Researcher: How does a binder cover a patch of mostly greasy strands while also suiting the loop beside them, where hydrophobic side chains alternate with polar backbone? Our target is a gammaproteobacterial histidine kinase, possibly a single domain, and our binder is a nanobody.

Target: MLMEFAPVGIFCTDAYGRNSCINKKGVDMTGLTAAEAKGKGWIKAVHPDDRKKIITQWHEILDNHQTFKSQLRFLHRDGTIIWVAAEIVAQPTPDGKIMGYVGILTDISETNKGKWERGN

Starting nanobody: QVQLQESGGGLVQAGGSLRLSCTVSGRTSSFVIMGWFRQAAGKGREFVAAMIWSSGTTYHTDSVKGRFTISKDSAKNTMYLQMNSLKPEDTAVYYCAHLAFPATSDGIKPYINWGQGTQVTVSS

A model of the two together, with the target as the first chain:
């Protein structure tokens, strides 16, 4: 079971960006089950207007093996929007190949409270 | 293997201050999250504060915001918890925690290393 270390979502991927693990906080933020988020399923949780940006950013991360920070919205089935800040870091093997990626998701909805239209 | 050594605990009057230290030694991964947890007598271990080591991004539980500050000295491989305006309800054993993301044959497997703890006692 992935750790509940802080009030943050934590996820892991393989070298191709396919989700392999996510903690309970991350599940709660996405509004998906862990099974639904596995692989590329997590894309469905991303707000439709943010998906193209996030997919493009993911391709850049995978191509360049870089640490990356972004902000995005998750859209729950009931219409609730959760703003998150994401930080993603490559995890190399000792020989320098990329084994996968670790991501940290922080709920920033309080900070962004005045930036979006409620209930719409 | 990572070893964690806490120090700085003690007895203090309500309203006082303490600074906890946690020194990390041994092999660690390139990406880690460091944190402080505490356990009061008869209670479960609870989250206090954390930091993403590389970026310096910090998190604090609500009950300590504005009173406790997590920080680091990268040259000394040491994390700190500055605790101000201490209250009797802050009395607990404080644990340093180190969450690593080692790559294994089965992929990335997050793992927490714990220190042995340091007692903080706040008297009224």
């Amino acid at each position: 079971m992935l750790m509940e270390f802080a009030p943050v979502g934590i996820f892991c991927t393989d070298a191709y960006g396919r989700n392999s693990c996510i903690n309970k906080k991350g599940v709660d933020m996405t509004g998906l089950t862990a099974a639904e988020a596995k692989g590329k399923g997590w894309i469905k949780a991303v707000h439709p207007d943010d998906r193209k940006k996030i997919i493009t950013q993911w391709h850049e991360i995978l191509d360049n093996h870089q640490t990356f920070k972004s902000q995005l919205r998750f859209l729950h089935r009931d219409g609730t929007i959760i703003w998150v800040a994401a930080e993603i870091v490559a995890q190399p093997t000792p020989d320098g190949k990329i084994m996968g990626y670790v991501g940290i998701l922080t709920d920033i909805s309080e900070t962004n409270k005045g930036k979006w239209e409620r209930g719409n | 293997q990572v070893q964690l050594q806490e120090s700085g605990g003690g007895l203090v009057q309500a309203g006082g201050s303490l600074r906890l230290s946690c020194t990390v030694s041994g092999r660690t991964s390139s990406f880690v999250i460091m944190g402080w947890f505490r356990q009061a007598a008869g209670k479960g271990r609870e989250f206090v504060a954390a930091m993403i080591w590389s970026s310096g991004t910090t998190y604090h539980t609500d009950s300590v915001k504005g009173r406790f500050t997590i920080s680091k000295d990268s040259a000394k491989n040491t994390m700190y918890l500055q605790m101000n305006s201490l209250k009797p309800e802050d009395t607990a054993v404080y644990y340093c925690a180190h969450l690593a993301f080692p790559a294994t044959s089965d992929g990335i497997k997050p793992y927490i290393n714990w220190g042995q703890g340091t007692q903080v006692t706040v008297s009224s």

Modeller: All structures and binding changes here are computed, with no measurement to confirm them. Numbering runs sequentially along each chain, not by an antibody scheme. At the start, nanobody I33, F37, F47, A50, A97, L99 and I112 surround F5 in the target's N-terminal loop, while nanobody F31, F101 and I108 cover the strands.

Researcher: What does the first round, I52→M with I112→L, do?

Modeller: Predicted binding is about the same, so the start remains the working design. In CDR2, methionine keeps target I104 but drops E87. In CDR3, leucine keeps target F5 but drops M3. Those lost contacts appear dispensable.

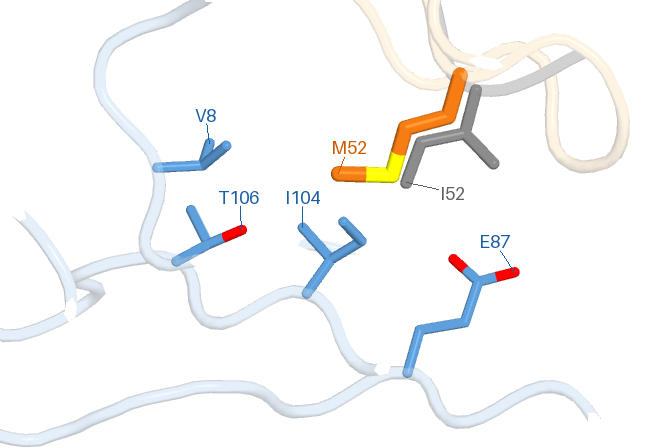
I52→M near target V8, E87, I104 and T106, with the old side chain gray, the new one orange and target residues blue. The close-ups each come from a single predicted structure, whose polar contacts are dashed; the text counts only contacts that most of the models share.

Researcher: And I33→F with I112→V?

Modeller: Predicted binding holds level, and neither swap is kept. The larger CDR1 ring adds target A6, V8 and I10 to F5 and I104. However, valine loses target M3 and nanobody I108 loses much of its strand contact, perhaps cancelling any benefit.

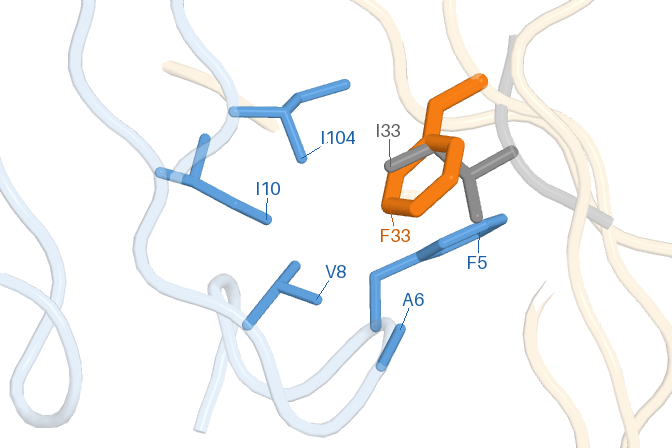
I33→F with target F5, A6, V8, I10 and I104.

Researcher: What about A50→P and Y59→F in CDR2?

Modeller: They are predicted to diminish binding and are dropped. Position 50 moves from target F5 to P7, and phenylalanine lacks the hydroxyl that hydrogen-bonds to target T106. The pose shifts, taking nanobody I33, F37 and A97 off target F5. Either swap could be responsible.

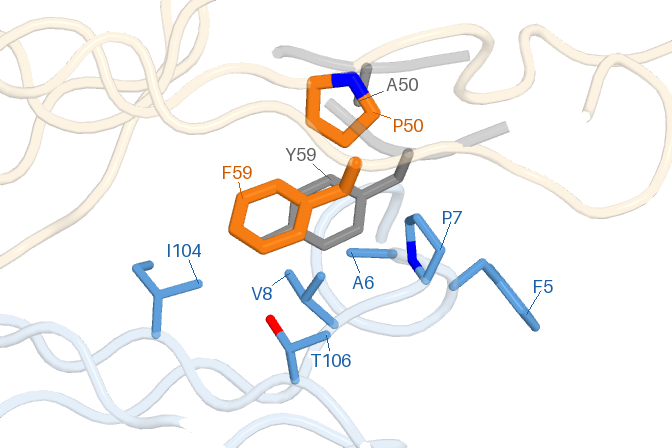
Y59→F and A50→P with target F5, P7, V8 and T106.

Researcher: How do F31→S and Y59→D fare?

Modeller: The result is a predicted loss, so both are discarded. In CDR1, serine gives up the ring's contacts with target V89, V102 and I104. Aspartate leaves target V8 and T106 for W116, and nanobody K65 comes near target K115. Lost hydrophobic cover and charge repulsion may both contribute.

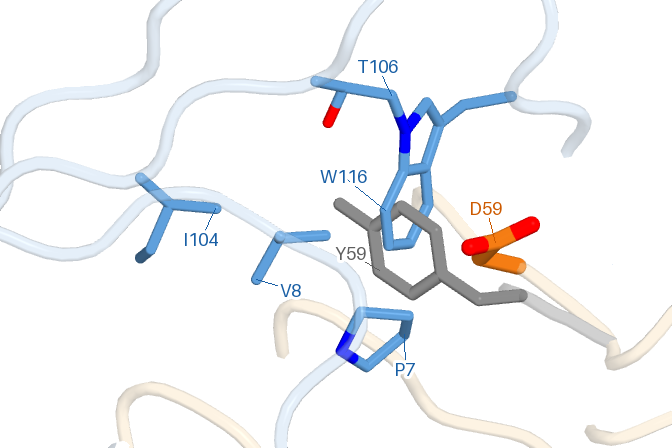
Y59→D with target P7, V8, I104, T106 and W116.

Researcher: What comes of S30→G with S55→L?

Modeller: No real change is predicted, and the working design stands. Position 30 in CDR1 only grazes the target either way. In CDR2, leucine replaces a hydrogen bond to target E87 with simple contact, suggesting that bond is not essential.

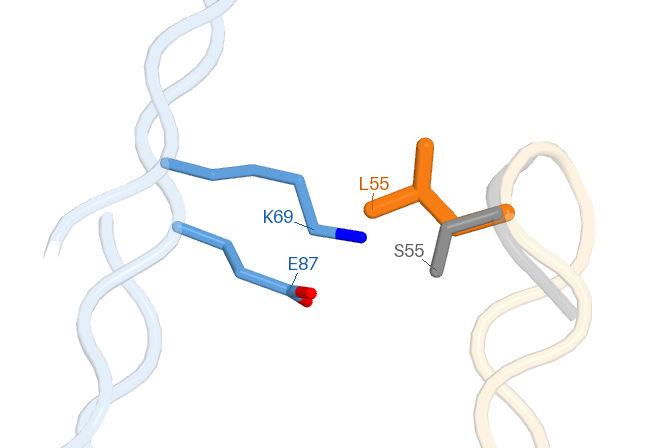
S55→L with target K69 and E87.

Researcher: And I33→T with I108→T?

Modeller: This variant is predicted to bind far more weakly and is set aside. The original isoleucines touch target F5 and I104 from CDR1, and target C12, Q91, G100 and V102 from CDR3. Smaller, polar threonines plausibly suit these surfaces poorly, but the variant cannot be placed reliably, so its contacts are unknown.

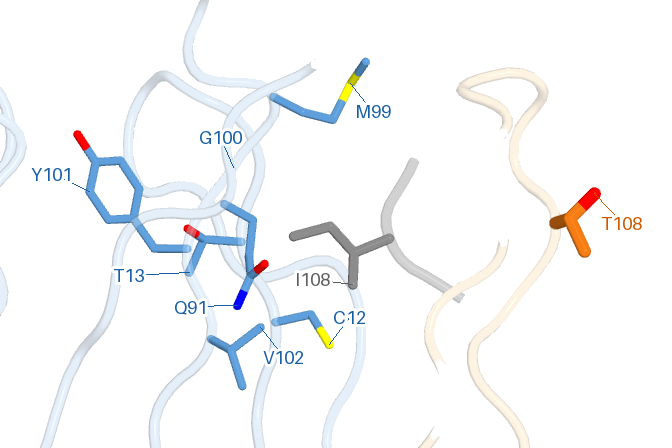
I108→T laid onto the earlier design's pose, with target C12, Q91, G100 and V102.

Researcher: What happens with F31→D and S54→P?

Modeller: Predicted binding hardly moves, and neither is adopted. Aspartate loses the ring's strand contacts. Yet CDR2 proline reaches target V89, where serine only skims E87, and nanobody V32 meets target V89 and V102. These neighbours may compensate for the missing ring.

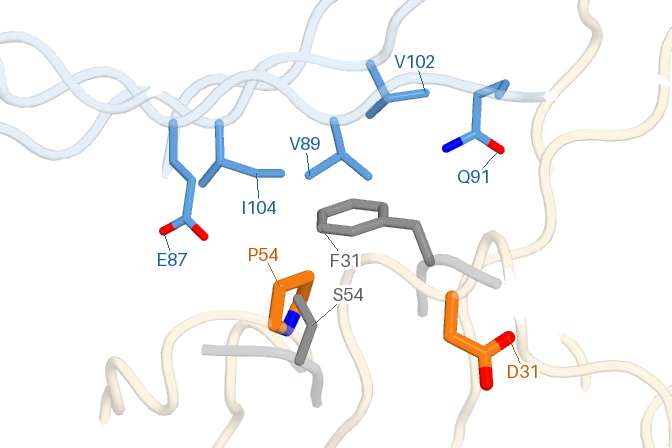
F31→D and S54→P with target E87, V89, V102 and I104.

Researcher: And S54→N with L99→M?

Modeller: The round is a predicted tie, leaving the working design alone. Asparagine finds no lasting partner. The CDR3 methionine keeps target F5 and adds L2 and I10, so more contact need not mean tighter predicted binding.

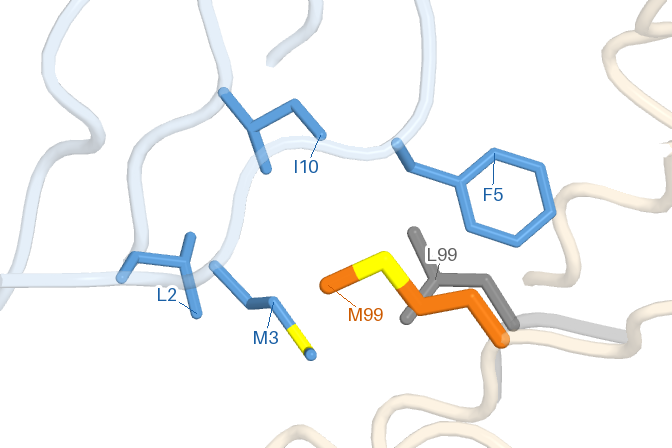
L99→M with target L2, M3, F5 and I10.

Researcher: What about A50→W with I108→N?

Modeller: The pair is predicted to bind more weakly and is not kept. In a shifted pose, tryptophan lies against target A6 and P7 instead of F5, possibly for lack of room. Asparagine surrenders isoleucine's close strand contacts and merely brushes target C12, S20 and C21.

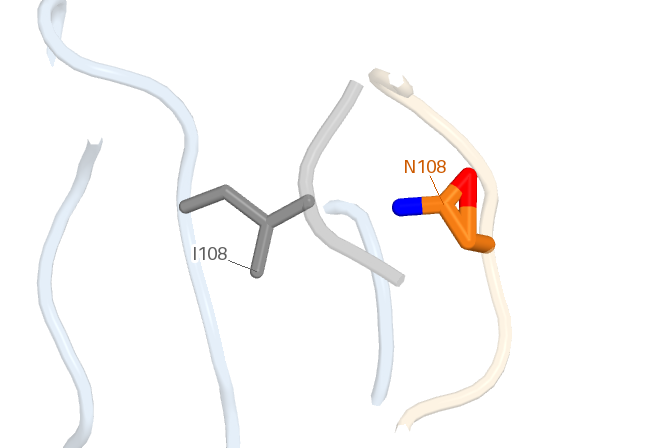
I108→N, with the old binder laid onto the new pose.

Researcher: How about T57→P and P110→R?

Modeller: They bring a predicted loss and are dropped. Position 57 in CDR2 has little contact to lose. The CDR3 proline, though, rests against target L2 and C12, whereas arginine scarcely reaches target C21. A long, charged side chain probably fits that nonpolar spot badly.

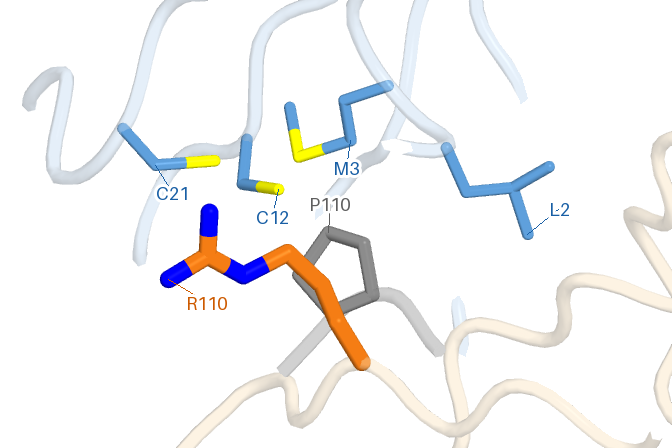
P110→R with target L2, M3, C12 and C21.

Researcher: What do L99→Q and I112→Q do?

Modeller: They are predicted to boost binding, and this becomes the working design. Both positions leave target F5 as the pose shifts. Nanobody Q99 touches target M1 and M3 and hydrogen-bonds to the backbone of L2 and M3. Nanobody Q112 touches target M1 and bonds to the L2 backbone. Glutamine's amide can satisfy loop backbone groups as hydrocarbon cannot, a likely explanation, though neither swap is tested alone.

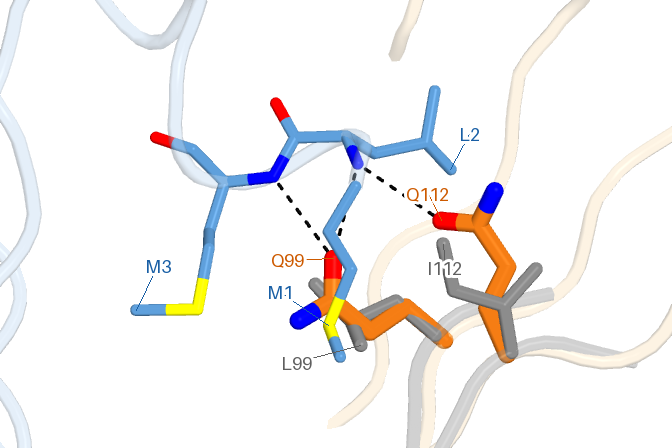
L99→Q and I112→Q with target M1, L2 and M3, the old binder laid onto the new pose.

Researcher: From that design, what about A103→I with P110→V?

Modeller: A large loss is predicted, so neither CDR3 swap stays. Isoleucine keeps target Q91 but loses T93, and valine loses proline's contacts with target M1 and C12. The pose shifts, and nanobody I33 and F37 release target L2. Proline's rigidity may help shape CDR3.

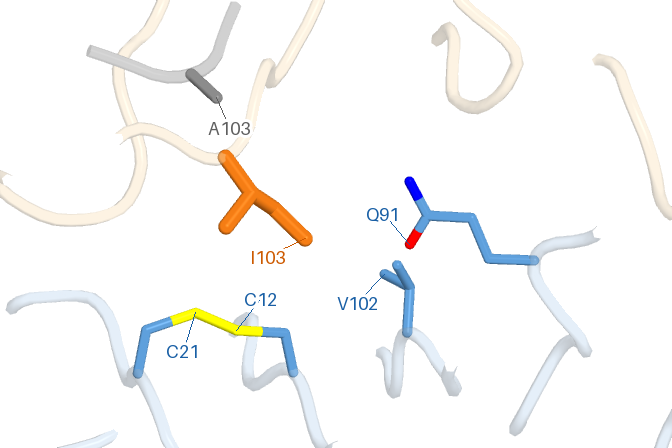
A103→I with target C12, C21, Q91 and V102, the old binder laid onto the new pose.

Researcher: And Q99→L with F101→Y?

Modeller: These are predicted to diminish binding sharply and are discarded. Leucine returns to target F5 in a shifted pose, forfeiting the backbone bonds. In CDR3, tyrosine retains target I10 and V102 but loses M3 and C12. This fits a role for glutamine's amide, though the added hydroxyl could also hurt.

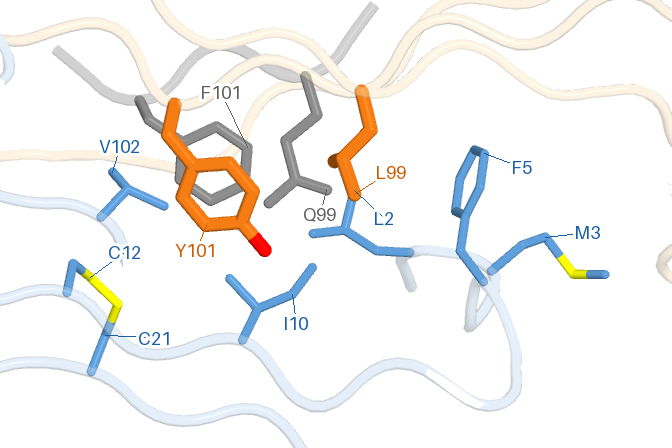
F101→Y and Q99→L with target L2, M3, F5, I10, C12 and V102.

Researcher: What follows from S30→D and G107→E?

Modeller: The variant is predicted to bind much more weakly, so the working design stands. Aspartate loses the hydrogen bond that serine now makes to target Q91. CDR3 glycine lightly touches target D14 and M99, while glutamate holds nothing, and the pose shifts. Repulsion from target D14 or lost glycine flexibility might contribute.

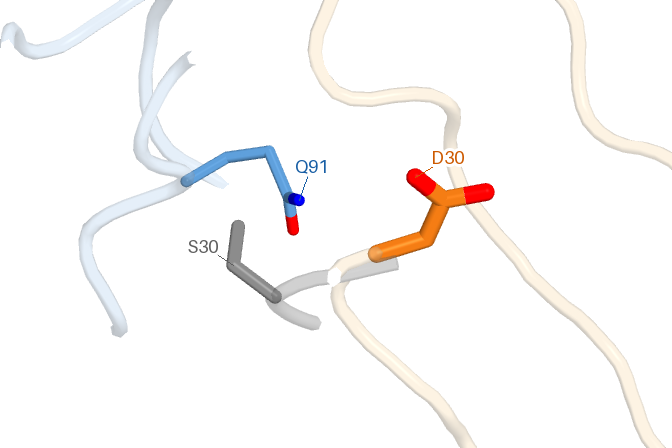
S30→D with target Q91, the old binder laid onto the new pose.

Researcher: And Y59→E with Q99→F?

Modeller: That gives a large predicted loss and is not carried forward. In the working design, tyrosine bonds to the target's L2 backbone and lies along F5, A6 and P7. Glutamate, in a shifted pose, touches only target V8. Phenylalanine keeps target M3 but cannot hydrogen-bond, so both swaps remove bonds to the loop.

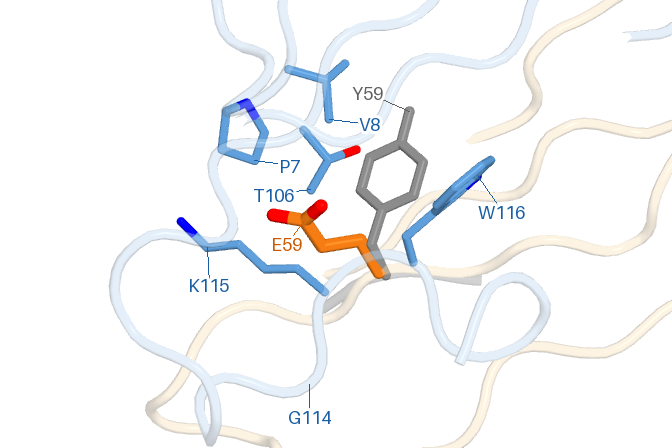
Y59→E with target P7, V8, T106, K115 and W116, the old binder laid onto the new pose.

Researcher: What about T104→V with Y111→E?

Modeller: This round yields a predicted gain and becomes the working design. Both sit in CDR3: valine grazes target T93 and M99, where threonine grazes only the latter, and position 111 has no stable contact before or after. The pose shifts, bringing nanobody F31 onto target V89, nanobody I33 onto target F5 and nanobody F37 onto target E4. The swapped residues' own contacts do not explain the gain.

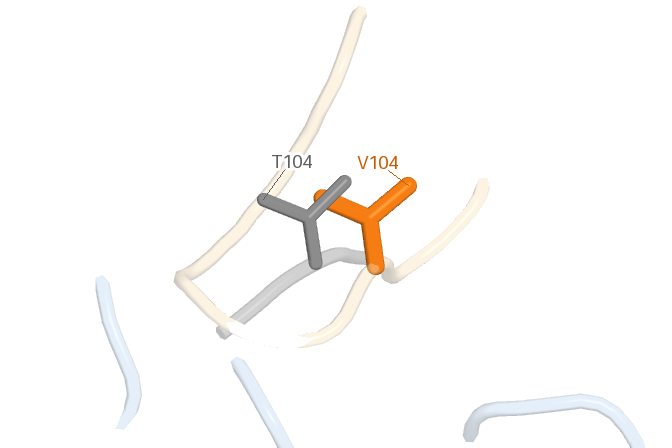
T104→V in close-up.

Researcher: Which design is best overall?

Modeller: The one carrying L99→Q, I112→Q, T104→V and Y111→E. It is predicted to bind far more tightly than the start, with a confidently modelled interface.

Final nanobody: QVQLQESGGGLVQAGGSLRLSCTVSGRTSSFVIMGWFRQAAGKGREFVAAMIWSSGTTYHTDSVKGRFTISKDSAKNTMYLQMNSLKPEDTAVYYCAHQAFPAVSDGIKPEQNWGQGTQVTVSS

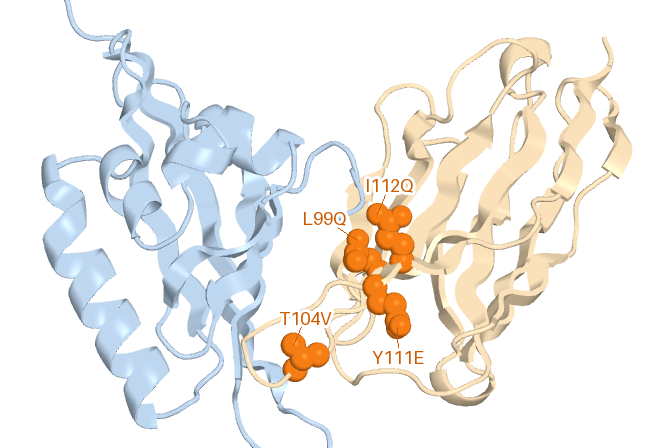
The final complex, with the target pale blue, the binder pale orange and side chains that differ from the start as orange spheres.

Researcher: So what does this target want from a binder?

Modeller: The predictions favor hydrophobic cover combined with hydrogen bonds to the N-terminal backbone. Nanobody I33, F37, F47 and a small A50 enclose target F5. Aromatic F31, Y59 and F101 of the nanobody, with its aliphatic I108 and compact A103 and P110, cover the strands and adjoining loops. Its glutamines at 99 and 112 supply amides to the backbone of target M3 and M1.

They disfavor polar residues at nanobody 108, replacing its A50, Y59 or P110, and returning 99 to a hydrophobic side chain, while positions 52, 54 and 55 look tolerant. Because every round pairs two swaps, each single-position preference remains an inference.